Antibody variants against the PpiC domain of SurA

The target is the PpiC domain of the chaperone SurA from Buchnera aphidicola subsp. Schizaphis graminum. The site is made largely of loops, flanked by strands and helices, and offers both hydrophobic side chains and exposed backbone.

Target sequence: TTEFHIQHCLIRPSVILDDKQAKNSIYYIYNNIKNKKYSFDYAVQKLSHDVYSSHKKGDLGWISTDFFSNDFRNFLTDLRKNEISKPIKSNFGWHIIKLLD

Starting antibody Fv: VH: EVQLVESGGGLVQPGGSLRLSCAASGFTFSNYFMNWVRQAPGKGLEWVGQIPIMFYRYTTHYAESVKGRFTISRDDSKNSLYLQMNSLKTEDTAVYYCARNSEGGRSIAYWGQGTTVTVSS VL: DIVMTQTPLSLSVTPGQPASISCKSSQSLVYRVIHFFLNWVLQKPGQSPQRLIYEVFKRSSGVPDRFSGSGSGTDFTLKISRVEAEDVGVYYCMQSLLTSTFGQGTKLEIK

The predicted pose of the binder on its target:
């Protein structure tokens, strides 16, 4: 019954990028952010495949935990403010989630 | 199997209101973006609008021709999609299709059989 | 809204001959280089519409390989290598970038 304010970066499979390639891509992005090669905001602005949110720094607003699968909820509850998740897959592709609040 | 069954069509006067429903089965409804598409008699297809899923806070998008008059909603617990049509015009006369996107995709992949709305005096 | 313009609006084709339908969009339908938001929809007489081609190139399940899509940016083409009687109907291109828009439709008939 809690809400989280989150951002996300999405790498989506397509006709020329299969799921394995998408997975490899999101892990590459994750590692680069963790190693401070670039910021999460840079990754979203330059690389995110989400038409809905890429221009808003990946901001999805306040989202209820009831909405997420158990795996997703576990990722969110383990994050600290401003921390990014490890990559997680959904029906849209591969995500990195950043907790804002 | 995927099934989309529209209902609620009928005859209504200009200025009136009507609510269409779409009953969905055979898939996890809450995971899919849903659309309404209409087709006036003898005319082409016109996209009416789309409602995404909870992940995107159900933020709807509409064609300019219906903005402010039509509202799309969904009830994931009832596997149902709705179209509330207000301030109806004769130009809104059409067959209205409930349509589902592909899994995780942006293209419309499945269509219902349609329900007919007639707006006339 | 993104405007989709189809040509021709009507085709009459001898069975076994090829057909080609052009679709132009008012904005690019290629997102982040690798994501394509152009689709083709077929409505056969008396039936609901059905998806034919998505992501410019990909045939939906059950669609024969005589149908192919091509194009990029703002210019797209649907080709039927050999038209059969069952191919009659109205073909629409459709963009699905953020909102959706259909072209005017191309009615295909058998000569």
């Amino acid at each position: 019954t809690t809400e989280f304010h989150i951002q996300h970066c999405l790498i989506r499979p397509s006709v020329i990028l299969d799921d394995k390639q998408a997975k490899n891509s999101i892990y590459y992005i994750y590692n680069n952010i963790k190693n401070k090669k670039y910021s999460f905001d840079y990754a979203v602005q330059k690389l995110s495949h989400d038409v809905y949110s890429s221009h808003k720094k990946g901001d999805l607003g306040w989202i209820s935990t009831d909405f997420f699968s158990n795996d997703f909820r576990n990722f969110l509850t383990d994050l600290r403010k401003n921390e990014i998740s490890k990559p997680i897959k959904s029906n849209f592709g591969w995500h990195i989630i950043k907790l804002l609040d | 199997e995927v099934q989309l069954v529209e209902s609620g069509g009928g005859l209504v006067q200009p200025g009136g209101s009507l609510r269409l429903s779409c009953a969905a089965s055979g898939f996890t409804f809450s995971n899919y973006f849903m659309n309404w598409v209409r087709q006036a008699p003898g005319k082409g297809l016109e996209w009416v609008g789309q409602i995404p899923i909870m992940f995107y806070r159900y933020t709807t998008h509409y064609a300019e021709s219906v903005k402010g008059r039509f509202t799309i909603s969904r009830d994931d617990s009832k596997n149902s999609l709705y179209l509330q049509m207000n301030s109806l015009k004769t130009e809104d006369t059409a067959v209205y299709y409930c349509a589902r996107n592909s899994e995780g995709g942006r293209s419309i992949a499945y269509w219902g059989q349609g329900t007919t709305v007639t707006v006339s005096s | 809204d993104i405007v989709m313009t189809q040509t021709p609006l009507s085709l009459s084709v001898t069975p076994g001959q090829p057909a080609s339908i052009s679709c132009k969009s008012s904005q690019s339908l290629v997102y982040r280089v690798i994501h394509f938001f152009l689709n083709w929809v077929l409505q056969k007489p008396g039936q609901s519409p059905q998806r034919l081609i998505y992501e410019v190139f990909k045939r939906s399940s059950g669609v024969p390989d005589r149908f192919s899509g091509s194009g990029s940016g703002t210019d797209f083409t649907l080709k039927i290598s050999r038209v059969e009687a069952e191919d009659v109907g109205v073909y629409y291109c459709m963009q699905s970038l953020l909102t959706s828009t259909f072209g005017q439709g191309t009615k295909l008939e058998i000569k």

Numbering is sequential along each chain, and binder residues are marked VH or VL. All structures and effects on binding are computed predictions, plausible but not measured. Each candidate is made from, and compared with, the best design so far, called the template.

VH F33Y is predicted to be strongly unfavorable for binding. In the template, this CDR-H1 phenylalanine rests against target Y52 and F92; with tyrosine, the complex cannot be modelled with confidence. The added hydroxyl may find neither room nor a polar partner among those rings.

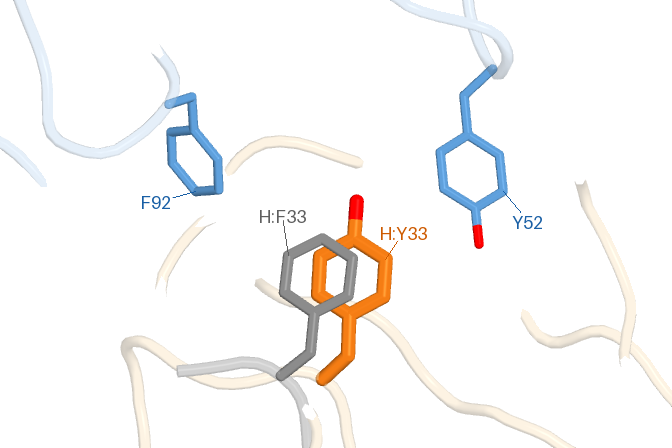
VH F33Y beside target Y52 and F92, with the old side chain gray, the new one orange and target residues blue. Here and below, any dashes link polar atoms that lie close in one sampled model; some don't hold up in repeat predictions, and the text doesn't count them.

The predicted affinity class for VH M54V is unaltered. Methionine and valine both lie against target F67 from CDR-H2, so the shorter, branched side chain seems to do the same job. The template stays.

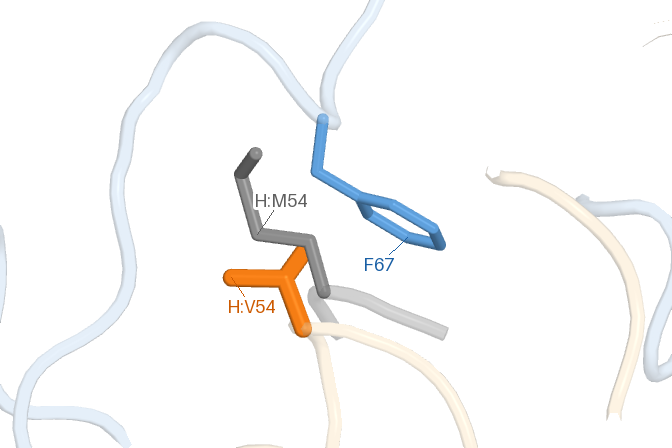
VH M54V beside target F67.

Set against the template, the VH M54G candidate shows superior predicted binding. Glycine gives up methionine's packing and only grazes target I63 and F67, but VH Y58 now meets F67, and VH R57 gains a hydrogen bond to the target L60 backbone. Removing the side chain may let the loop settle in a way that valine does not. The change is carried forward.

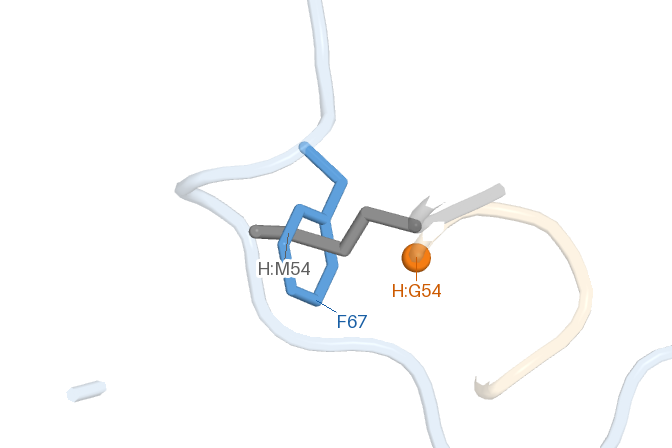
VH M54G beside target F67.

For VH Y58I, the prediction is strongly unfavorable. The CDR-H2 tyrosine leans on target F67, whereas the isoleucine candidate has no reliable placement. A branched aliphatic group is probably a poor substitute for contact between two aromatic rings.

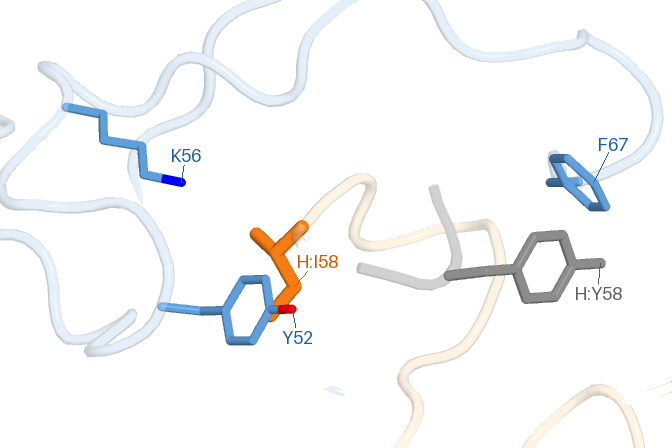
VH Y58I laid onto the template's pose, with target Y52, K56 and F67.

Affinity for VH P52L is expected to improve. Proline at this CDR-H2 position scarcely reaches target Y52, while leucine packs against it, plausibly covering more of the ring. Elsewhere, VH R106 gains a hydrogen bond to the target P13 backbone and contact with the like-charged target R12, and VL R32 loses its packing on target K46. The change joins VH M54G in the template.

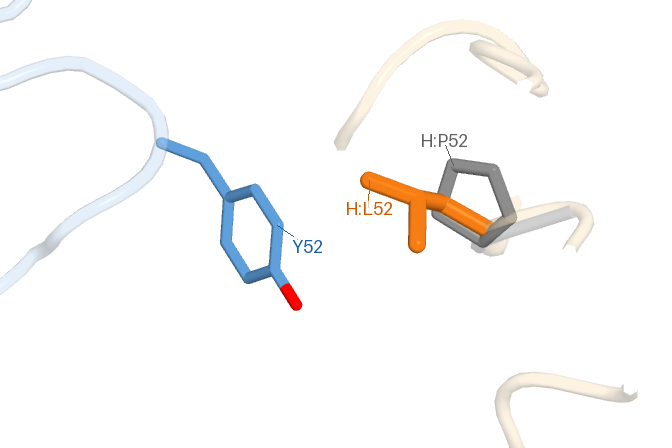
VH P52L beside target Y52.

Compared with the template, the VL I34V candidate is superior in modelled binding. Valine in CDR-L1 keeps the backbone hydrogen bond to target S14 and the packing on I16 and L17, but drops the contact with H49. VL F36 gains target I16, VL R32 regains target K46, and VH F55 takes over from VH F33 on target F92. The smaller side chain may ease the overall fit, though no single contact explains the gain. This candidate becomes the template.

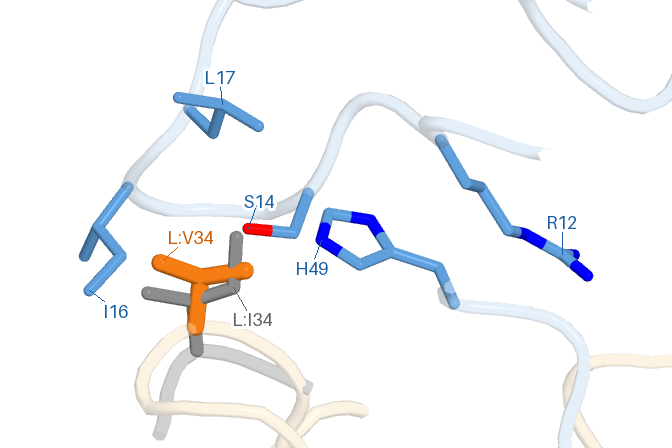
VL I34V with target R12, S14, I16, L17 and H49.

VL R32Y is computed to be highly unfavorable. This CDR-L1 arginine hydrogen bonds to the backbone of target Q45, K46 and S48 and lies along K46 and H49. With tyrosine, no confident complex emerges. A guanidinium group can donate to several carbonyls at once, an arrangement that one hydroxyl is unlikely to replace.

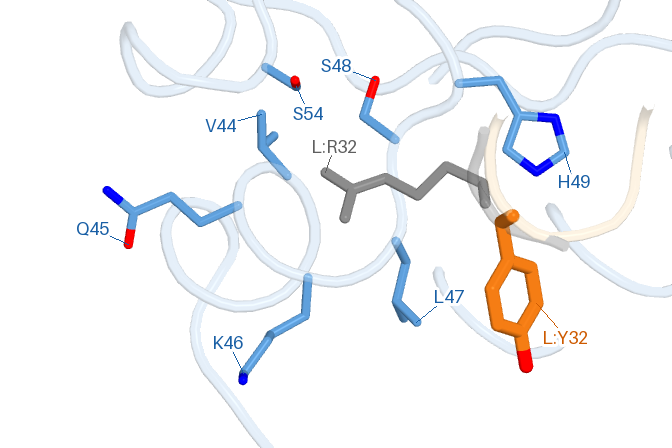
VL R32Y laid onto the template's pose, with target Q45, K46, S48 and H49.

Predicted affinity for VH Y56A is severely compromised. The CDR-H2 tyrosine hydrogen bonds to target D50 and nestles among D50, Y52, L60 and F92. Alanine holds no lasting contact, and neighboring VH F55 loses target H8 and F92. Contacts regained by VH F33 and VH Q50 apparently cannot make up for the missing ring and hydroxyl.

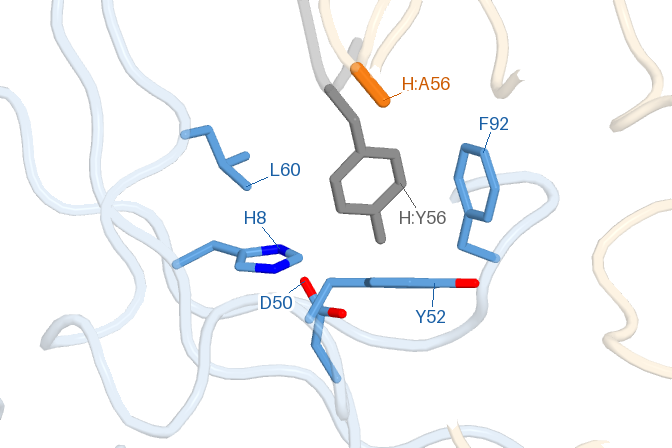
VH Y56A with target H8, D50, Y52, L60 and F92.

Next to the template, the VH Y56N candidate is far inferior in predicted binding. Asparagine keeps neither the bond to target D50 nor the surrounding packing, although VH R57 picks up target I63. Polarity alone seems insufficient without tyrosine's reach and broad face.

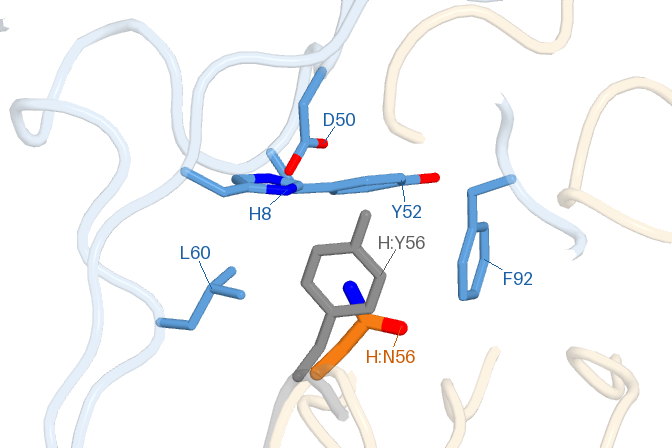
VH Y56N with target H8, D50, Y52, L60 and F92.

For VL H35G, the modelled effect is unfavorable. The CDR-L1 histidine hydrogen bonds to target H49 and the R12 backbone, and touches both residues and S14. Glycine makes no stable contact, and the bond from VL E55 to the target V15 backbone is among the losses elsewhere. Histidine probably serves as a bridge between two target loops, and it stays.

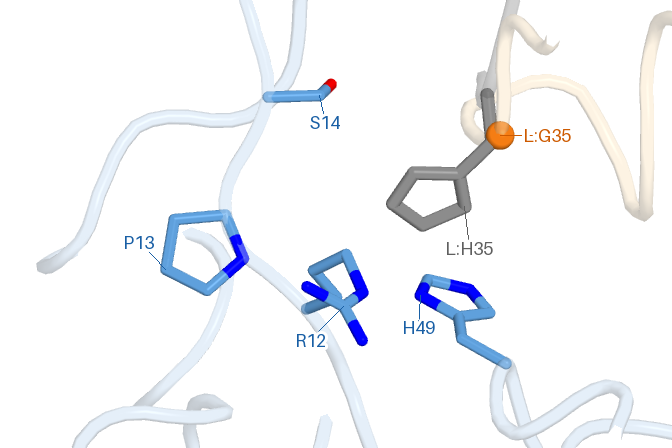
VL H35G with target R12, P13, S14 and H49.

The expected affinity class for VH R106K is unchanged. Like arginine, lysine at this CDR-H3 position lies against target R12, with the positive charges close together. It lacks the hydrogen bond to the target P13 backbone, which suggests that this bond adds little. The template keeps arginine.

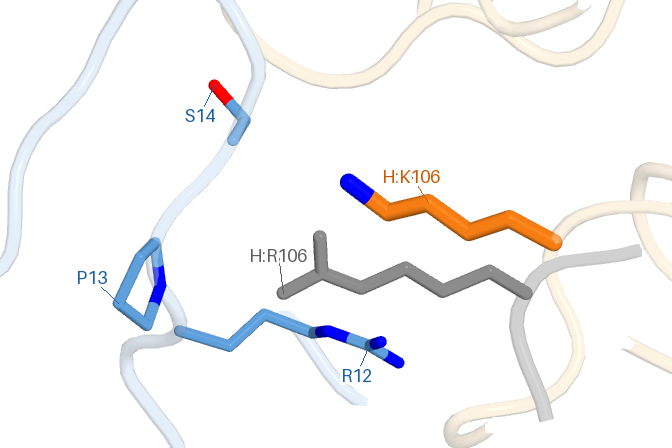
VH R106K with target R12, P13 and S14.

When the VH R106W candidate is set against the template, their predicted binding is about the same. Tryptophan rests on target R12 and H49 and removes the pairing of like charges. It also forfeits the bond to target P13, while VH F55 loses target F92 and VL H35 loses target S14. Gains and losses may cancel, or the position may matter little. The change is not kept.

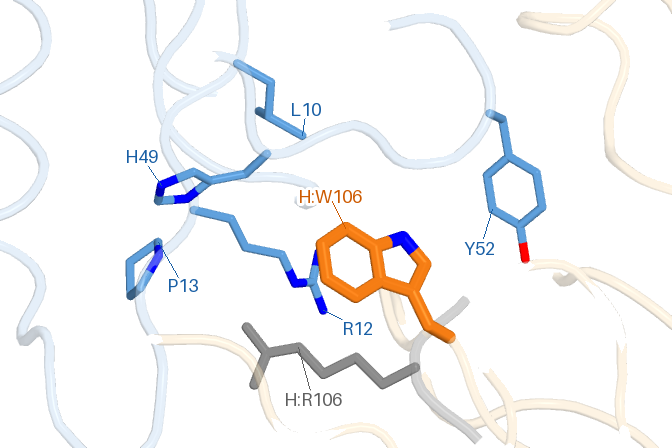
VH R106W with target L10, R12, P13, H49 and Y52.

VH Y58V is predicted to be very unfavorable. Valine does not sustain tyrosine's contact with target F67, and the return of VH F33 to target F92 does not compensate. Together with the isoleucine result, this suggests that the position needs the length or flat face of a ring as well as hydrophobicity.

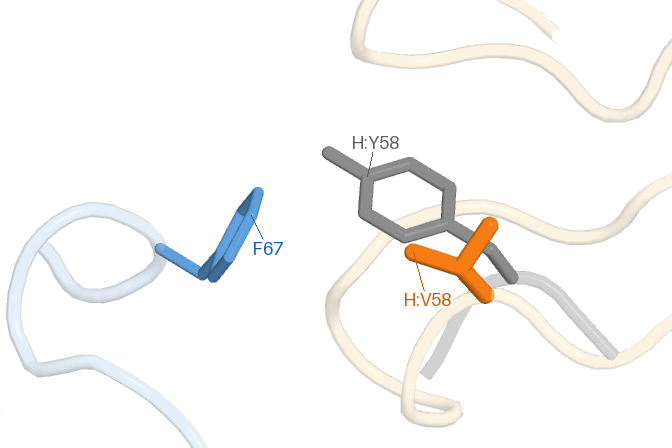
VH Y58V beside target F67.

Computed affinity for VL R32Q is heavily compromised. Arginine's bonds to the backbone of target Q45, K46 and S48 disappear, and glutamine finds no steady partner. The binder shifts on the target, and VH R106 loses its bond to target P13. As with tyrosine, a neutral hydrogen bond donor seems unable to stand in for the long, charged side chain.

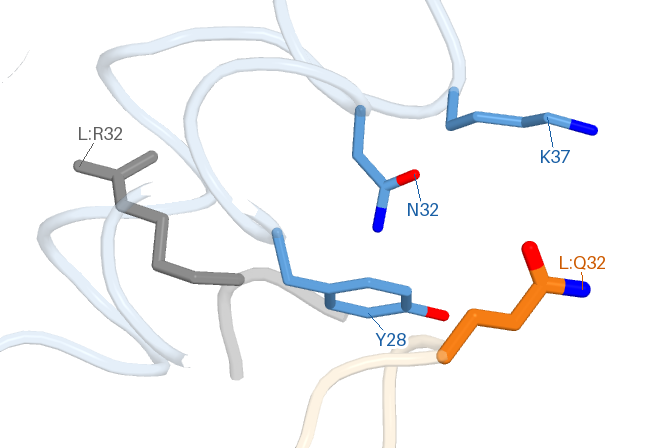
VL R32Q with the template laid onto the candidate's pose, showing target Y28, N32 and K37.

Against the template, the VH R57Y candidate shows far inferior modelled binding. The CDR-H2 arginine bonds to the target L60 backbone and lies over G61; tyrosine leaves the binder's placement uncertain. A rigid ring may fit this strand less well than a flexible side chain does.

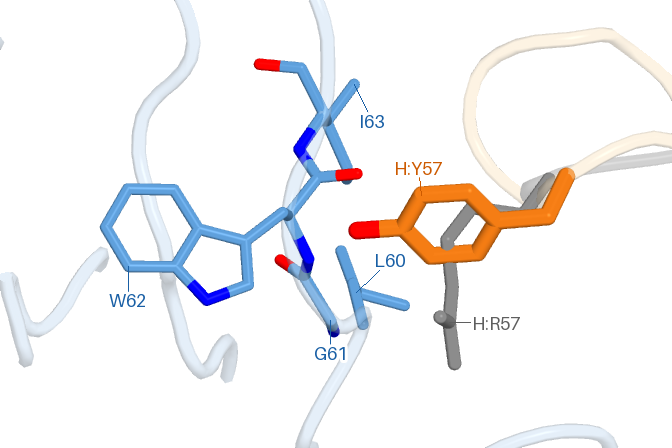
VH R57Y laid onto the template's pose, with target L60, G61, W62 and I63.

For VH Y56K, the expected effect is strongly unfavorable. Tyrosine bonds to target D50 and fills the space by Y52, L60 and F92, whereas lysine yields no dependable complex. Lysine could in principle pair with the aspartate, so this result, like those for alanine and asparagine, points to a need for the ring.

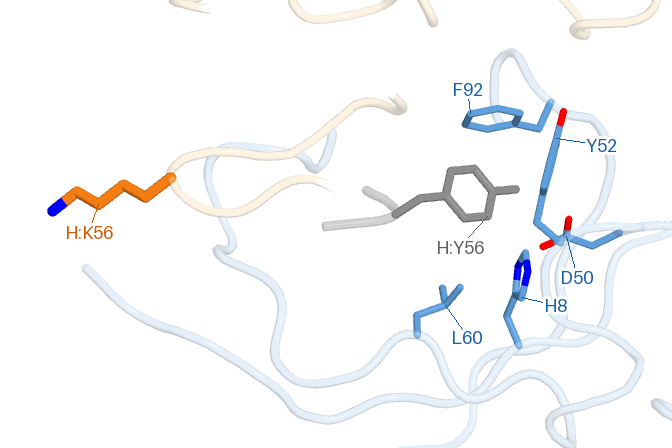
VH Y56K laid onto the template's pose, with target H8, D50, Y52, L60 and F92.

The best design overall carries VH P52L/M54G and VL I34V. It is predicted to bind far better than the start, and its interface is modelled with confidence.

Final sequence: VH: EVQLVESGGGLVQPGGSLRLSCAASGFTFSNYFMNWVRQAPGKGLEWVGQILIGFYRYTTHYAESVKGRFTISRDDSKNSLYLQMNSLKTEDTAVYYCARNSEGGRSIAYWGQGTTVTVSS VL: DIVMTQTPLSLSVTPGQPASISCKSSQSLVYRVVHFFLNWVLQKPGQSPQRLIYEVFKRSSGVPDRFSGSGSGTDFTLKISRVEAEDVGVYYCMQSLLTSTFGQGTKLEIK

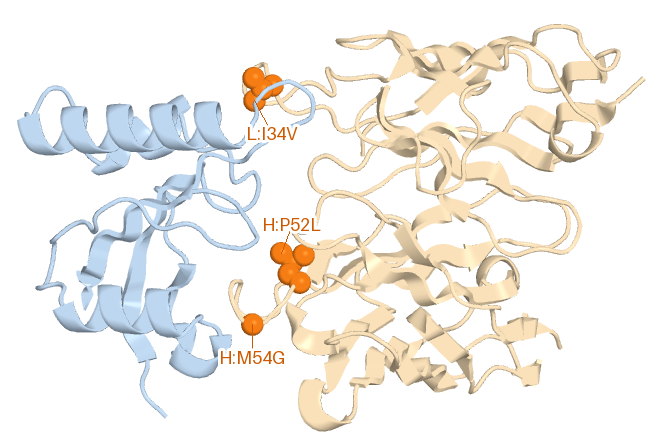
The whole final complex, with the target pale blue, the binder pale orange and the side chains that differ from the start as orange spheres.

The predictions favor a binder that holds this target through CDR-H2 and CDR-L1. On the hydrophobic side of the site, they favor aromatic rings: VH Y56 reaching target D50 amid Y52, L60 and F92, VH Y58 on target F67, and VH F33 on target Y52. Along exposed target backbone, they favor arginine at VL 32 and VH 57 and histidine at VL 35. Around these anchors, the preferred residues are leucine at VH 52 to cover target Y52, glycine at VH 54 and valine at VL 34, while VH 106 accepts arginine, lysine or tryptophan about equally. They argue against trading VH Y56 or VH Y58 for nonaromatic residues, adding a hydroxyl to VH F33, removing the side chain of VL H35, or replacing either anchoring arginine.